Biochemist: The target is a bacterial ChrR-like cupin domain-containing protein: MPGQIFINTIEQPWVDLTQFPGTQFLPLAEPVPQGSIHRLKMSAGTTIPVHIHLCDEYVYILAGVVETGGITSSVGTFWFTPANTRQGPHKAITDVELLTIRLGAMGTFEFDSDL

The binder starts as this nanobody: DVQLVESGGGLVQAGGSLRVSCAASGRTIGIAAMGWFRQAPGKEREFVAAIILSDGSTYYADSVKGRFTISRDSAKNTVYLQMNSLKPEDTAVYYCAAQVMGFGNLYGKDDTYNYWGQGTQVTVSS

Predicted complex (target, then binder):
Amino acid sequence: MPGQIFINTIEQPWVDLTQFPGTQFLPLAEPVPQGSIHRLKMSAGTTIPVHIHLCDEYVYILAGVVETGGITSSVGTFWFTPANTRQGPHKAITDVELLTIRLGAMGTFEFDSDL
Amino acid sequence: DVQLVESGGGLVQAGGSLRVSCAASGRTIGIAAMGWFRQAPGKEREFVAAIILSDGSTYYADSVKGRFTISRDSAKNTVYLQMNSLKPEDTAVYYCAAQVMGFGNLYGKDDTYNYWGQGTQVTVSS
């Protein structure tokens, strides 16, 4: 019988996301099939391009300053992106760390050469 | 953290069939796609096939389309490559790879895969 699952993230390895140079991914949970709860690190200057998820996504800024949708946001900011909503680009102004909850598969990104 | 272990390679005559497997173990959360790449001596590593774990969609290099089939057993965290109508030019080390987060049309680019197996040799004799 599954019970509570505890993860000490300090002891967990980070995965470099080669698709977004300058980002690292730390998976925490799969809340729904192909969904993800994870931490994301972005080095200053990193950009995640415009994209659309076919599912709801929730983000909380754990550290740093990020610009998304023309709005500059800092630690303690929460945002919700409804399914099928165009979002980004996300640009790290400083080193940034996010907590992300995505309730489905990644969907598509608006770049054609690197990803 | 994540280990990919290939098995099932070997020597087979041209026109024959072979099935290779890749078992994923360890912390497999976050893996969205798995694929096969191959490298022949003196050649660059090339894409063979991929499967998207969320919906089972499959993709193949043109050189293997119609002859190779990728499939999965989700209960065993295992991906298979069934190789039929094998040709001597299919001789290579076959590598299993896994991609986190799943990036649509980039499943054929080896630098988008985050975990790699050690490889299994497939040799097709004429």

Where do they meet?

Structural biologist: The structures and outcomes here are all computed predictions, not measurements. Numbering is sequential along each chain rather than by an antibody scheme. The binder's CDR3 covers a nonpolar patch of target V15, L17, F25 and M106, and hydrogen-bonds to target D16, T18 and Q19. CDR1 lies by target Q12 and P27, and CDR2 by target Q34.

Biochemist: With that nanobody as the baseline, what does R27Q do in CDR1?

Structural biologist: Predicted affinity falls. The arginine rests against target Q12 and P27, hydrogen-bonding to Q12 and the P27 backbone. With glutamine the binder cannot be placed reliably, perhaps because the shorter side chain cannot bridge them.

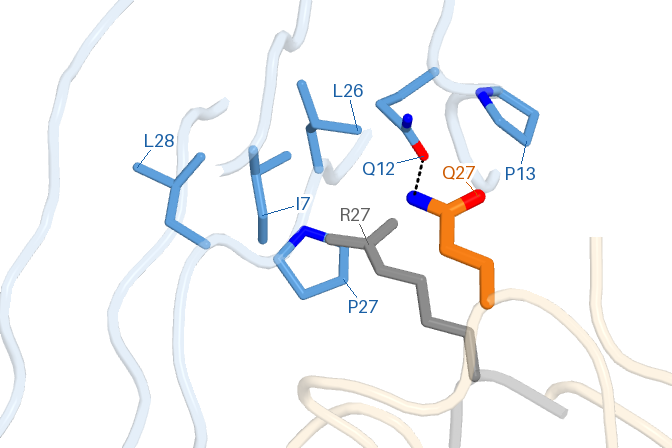
R27Q near target Q12 and P27, with the old side chain gray, the new one orange and target residues blue. Here and below, any dashes link polar atoms that lie close in one sampled model; the discussion ignores those that don't recur across predictions.

Biochemist: And T112H, in CDR3?

Structural biologist: Predicted affinity rises, and this becomes the baseline. Histidine keeps the backbone hydrogen bond to target Q19 but loses threonine's packing there, while binder L106 now meets Q19. The benefit may be indirect.

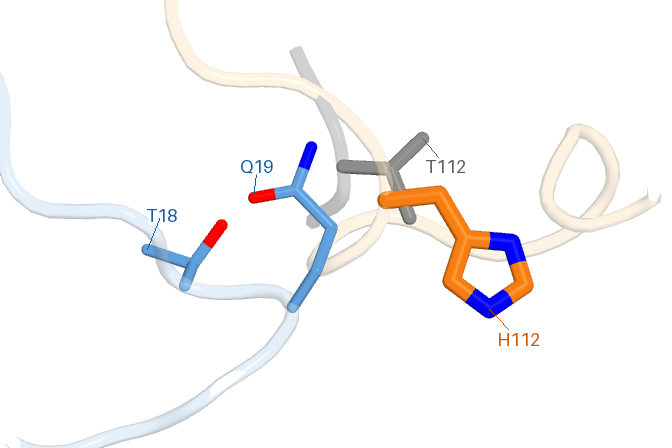
T112H beside target T18 and Q19.

Biochemist: What about N114T, further along that loop?

Structural biologist: It is a predicted loss. Asparagine lies against target V15 and hydrogen-bonds to target Q19 and the D16 backbone. Threonine only grazes V15 and D16, and binder V100 also loses V15, suggesting that the amide helps seat the loop.

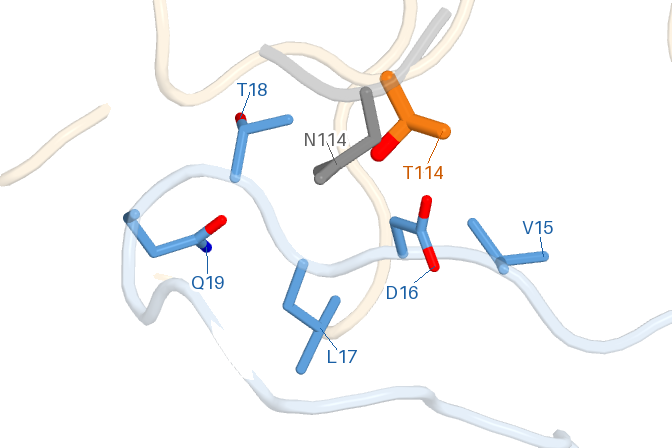
N114T with target V15, D16 and Q19.

Biochemist: How does R27H+M101P+Y115K fare?

Structural biologist: It is predicted to bind much more weakly, with no dependable placement. It removes the CDR1 arginine and two CDR3 side chains: M101, which covers target L17, F25 and M106, and Y115, which meets target V15. No single replacement can be blamed.

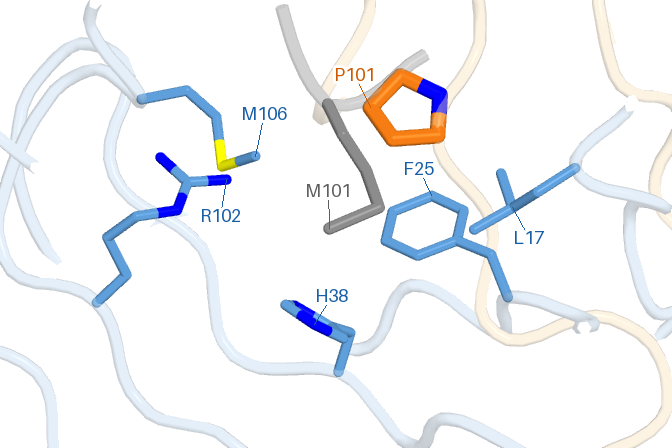
M101P laid onto the baseline pose, near target L17, F25 and M106.

Biochemist: What does Y113M do in CDR3?

Structural biologist: It is expected to reduce affinity. The tyrosine's backbone hydrogen-bonds to target T18, which methionine merely brushes. Binder S54 gains target P33, but binder L106 loses target Q19. The ring may help position the backbone.

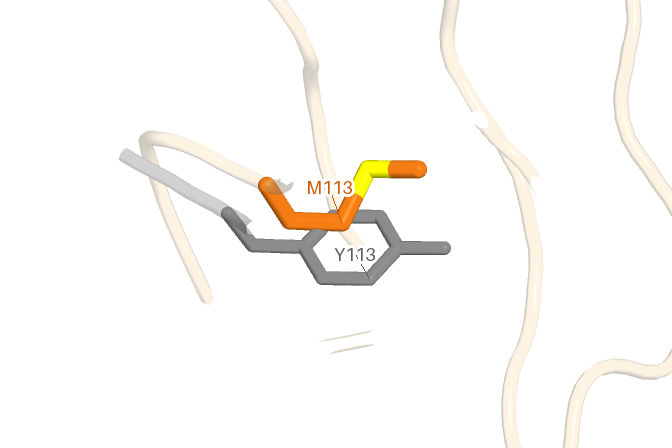
Y113M in close-up.

Biochemist: And G104N+N114Y+Y115F, all in CDR3?

Structural biologist: Predicted affinity falls sharply, and the binder's position becomes uncertain. In the baseline, G104 bonds backbone to backbone with target G107, N114 bonds to target D16 and Q19, and Y115 meets target V15. Disturbing any of these could matter.

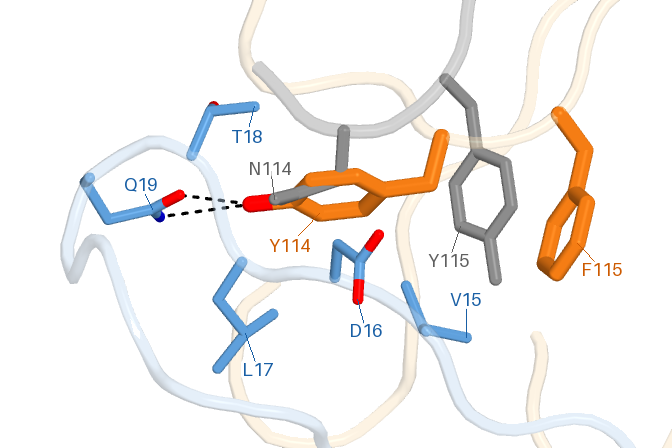
N114Y+Y115F near target V15, D16 and Q19.

Biochemist: What happens with S54V+F103L+D111S?

Structural biologist: It brings a large predicted gain and becomes the baseline, retaining T112H. The pose shifts. In CDR2, V54 meets target P33 as well as Q34, while binder I52 settles against Q34 and binder D55 hydrogen-bonds to it.

In CDR3, F103 contacts target Q19, F20, M106 and F109, whereas L103 only skims M106. S111 keeps the backbone bonds to target T18 and Q19. CDR1 gains target P13 but loses contacts with target P27 and A29. This design alone cannot apportion the credit.

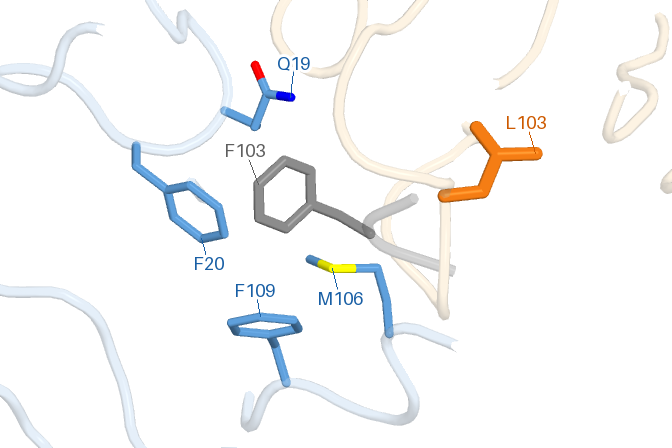
F103L with target Q19, F20, M106 and F109.

Biochemist: From there, what does N114E do?

Structural biologist: Predicted affinity drops steeply, and no reliable pose emerges. Glutamate is longer, cannot donate asparagine's side-chain hydrogen bonds, and would bring negative charge near target D16. Any of these might explain it.

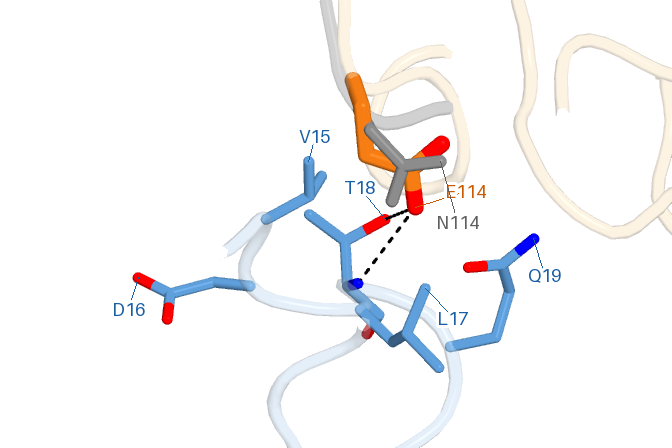
N114E beside target V15, D16 and Q19.

Biochemist: How about V100L+S111R+N114F?

Structural biologist: That is a large predicted loss, with the complex poorly defined. All three CDR3 side chains grow: V100 against target V15 and F25, S111 by target T18, and N114 by target D16. Crowding or the missing amide could be responsible.

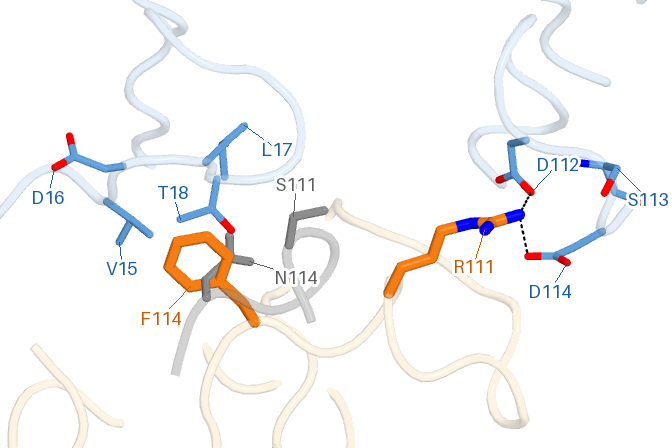
S111R+N114F near target V15, D16, T18 and D114.

Biochemist: And L103N?

Structural biologist: The design is predicted to bind far more weakly and has no trustworthy placement. Leucine makes only glancing contact with target M106, so the contacts do not explain this. The loop may need a nonpolar residue here to hold its shape.

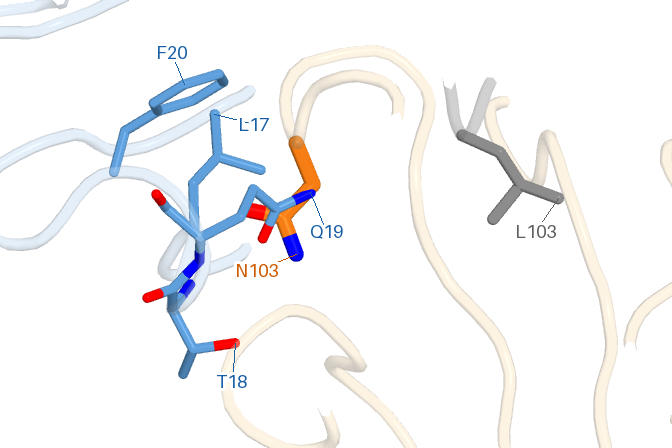
L103N laid onto the baseline pose, near target Q19 and F20.

Biochemist: What comes of G102R+K109R+S111T, in CDR3?

Structural biologist: Predicted affinity falls a long way. Like the glycine, R102 only brushes target M106, adding a faint touch of Q34. R109 trades lysine's contact with target D114 for a slight one with L115, and T111 loses the backbone bond to target Q19. Binder I52 and D55 also lose interactions with target Q34. The individual effects cannot be separated.

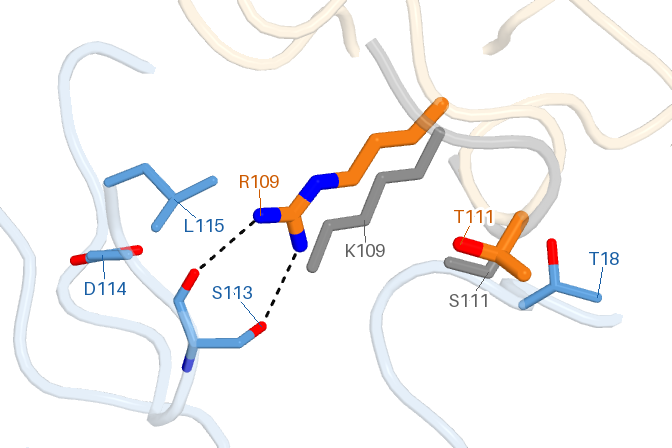
K109R+S111T with target T18, D114 and L115.

Biochemist: And G30K+G104R+N105L?

Structural biologist: These are expected to reduce affinity greatly, leaving the pose unsettled. G30 in CDR1 skims target F25 and P27, and G104 in CDR3 skims target M106 and G107, so long side chains may not fit. Binder N105 lies against target T108 and bonds to the G107 and F109 backbones; leucine lacks its polar amide. Any of the three could contribute.

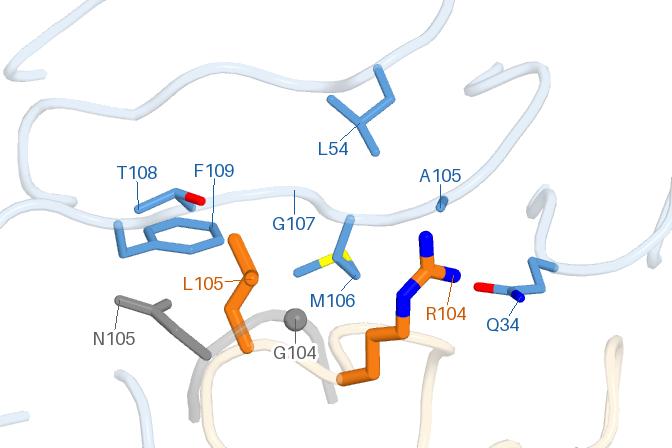
G104R+N105L laid onto the baseline pose, near target G107, T108 and F109.

Biochemist: What does Y113S do?

Structural biologist: It gives a large predicted loss, without a credible pose. Tyrosine bonds to target T18 through its backbone, yet both methionine and serine fare worse, which suggests that its side chain braces CDR3.

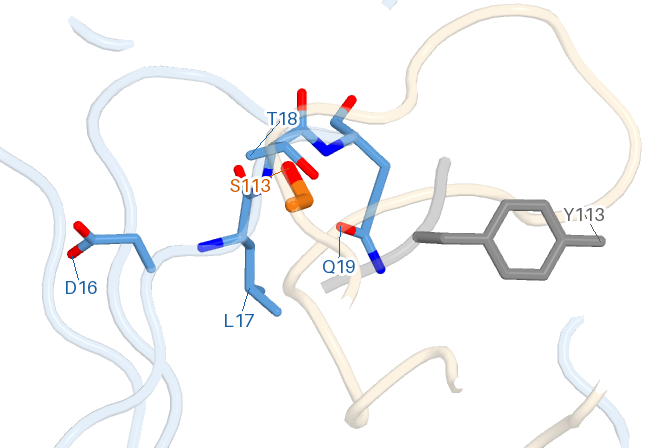
Y113S laid onto the baseline pose, near target T18 and Q19.

Biochemist: How does V100W fare?

Structural biologist: Predicted affinity plunges, and the binder finds no convincing position. Valine fits against target V15 and F25. Tryptophan is also hydrophobic, but probably too bulky for that space.

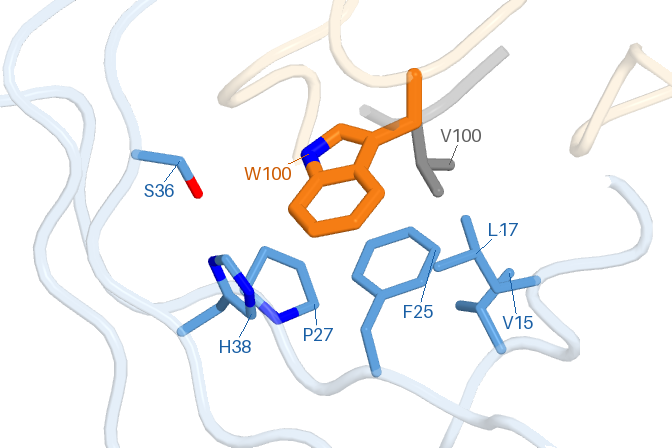
V100W among target V15, L17 and F25.

Biochemist: What about S111D, restoring the original residue?

Structural biologist: Predicted affinity falls markedly, so serine's advantage over aspartate matters in this background. D111 keeps the backbone bond to target T18 but loses the one to Q19. Despite new contacts elsewhere, binder M101 and N105 lose their bonds to target R102 and G107, respectively. Negative charge may be unwelcome near the target's acidic tail.

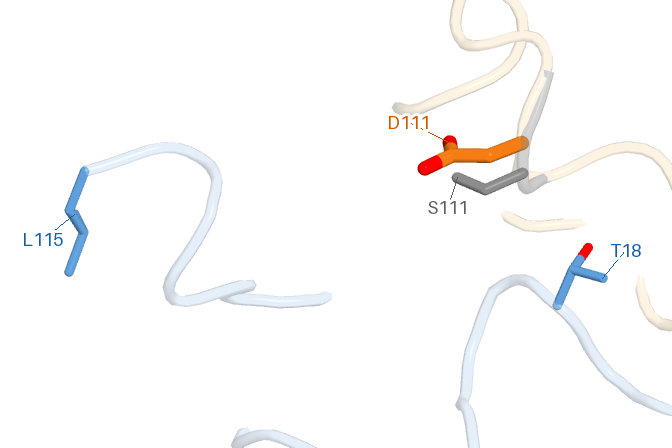
S111D near target T18 and L115.

Biochemist: And K109E?

Structural biologist: It is predicted to bind much more weakly. Lysine rests against target D114, whereas glutamate makes no lasting target contact, plausibly through charge repulsion. Other contacts rearrange too: binder I52 loses target Q34, and binder V100 loses target V15.

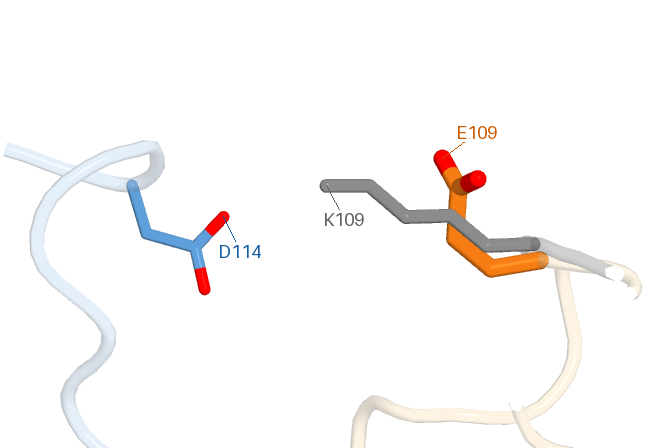
K109E with target D114.

Biochemist: What does S111Q do?

Structural biologist: Predicted affinity is essentially unchanged, and the baseline keeps serine. Glutamine preserves both backbone bonds, to target T18 and Q19, so there seems to be room for a longer neutral side chain.

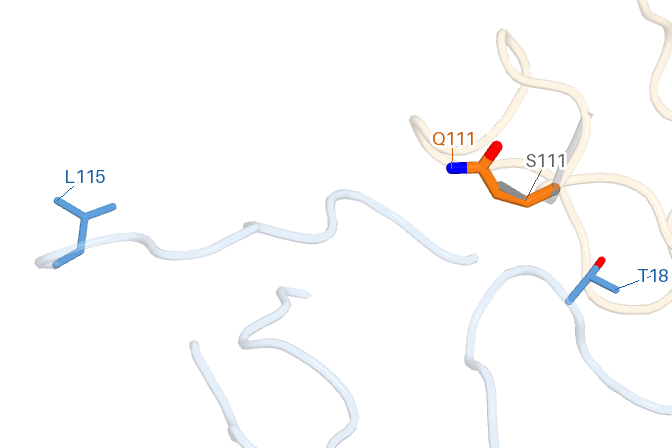
S111Q near target T18 and L115.

Biochemist: And M101D+H112V+N114D?

Structural biologist: The predicted loss is large, and the pose is doubtful. Binder M101 covers target L17, F25 and M106, a nonpolar setting unlikely to suit aspartate. Valine's side chain cannot make H112's hydrogen bond to the target L115 backbone, and N114D puts an acid near target D16. Their shares are unknown.

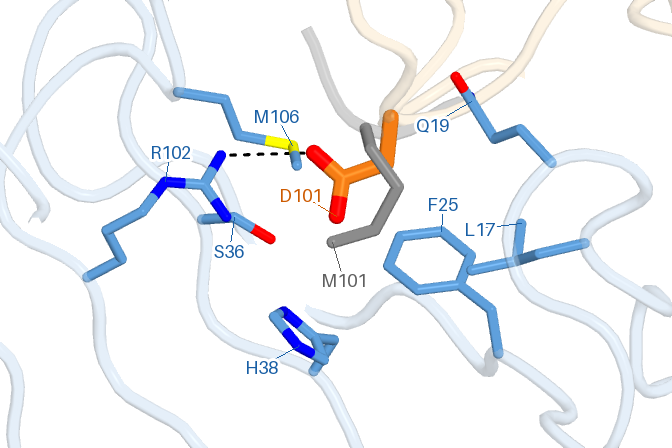
M101D among target L17, F25, R102 and M106.

Biochemist: Which design is best overall?

Structural biologist: The one carrying S54V+F103L+D111S+T112H. Its interface is confidently modelled, and it is predicted to bind much more tightly than the starting nanobody: DVQLVESGGGLVQAGGSLRVSCAASGRTIGIAAMGWFRQAPGKEREFVAAIILVDGSTYYADSVKGRFTISRDSAKNTVYLQMNSLKPEDTAVYYCAAQVMGLGNLYGKDSHYNYWGQGTQVTVSS

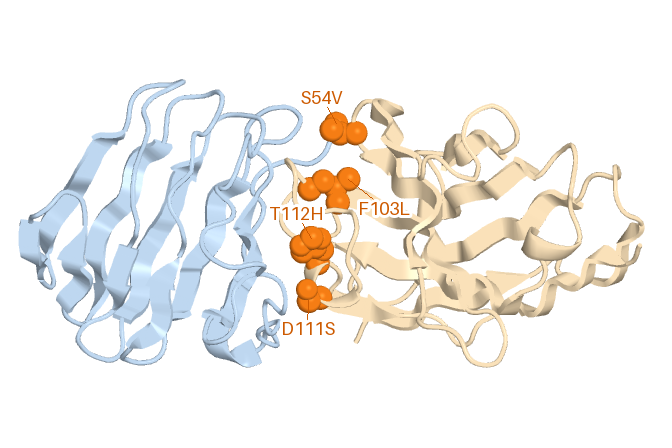
The whole final complex, with the target pale blue, the binder pale orange and side chains that differ from the start as orange spheres.

Biochemist: So what does this target want from a binder?

Structural biologist: The predictions favor a CDR3 with compact V100 and flexible, nonpolar M101 over target V15, L17, F25 and M106. Binder L106 adds packing against target F20 and F109, and binder Y115 against target V15. Hydrogen bonds surround this core: binder N114 holds target D16 and Q19, binder N105 holds target G107 and F109, and the backbones of binder 111 and 113 hold target T18.

Within that loop, they favor tyrosine at 113, histidine at 112, serine or glutamine at 111, a nonpolar residue at 103, and lysine at 109 facing target D114. At the edges, binder R27 reaches target Q12, and binder I52, V54 and D55 gather around target Q34.

They disfavor acids at binder 109, 111 and 114, great bulk at 100, and giving up the asparagine at 114. Even a side chain with little direct contact, like those at binder 103 and 113, can be costly to replace.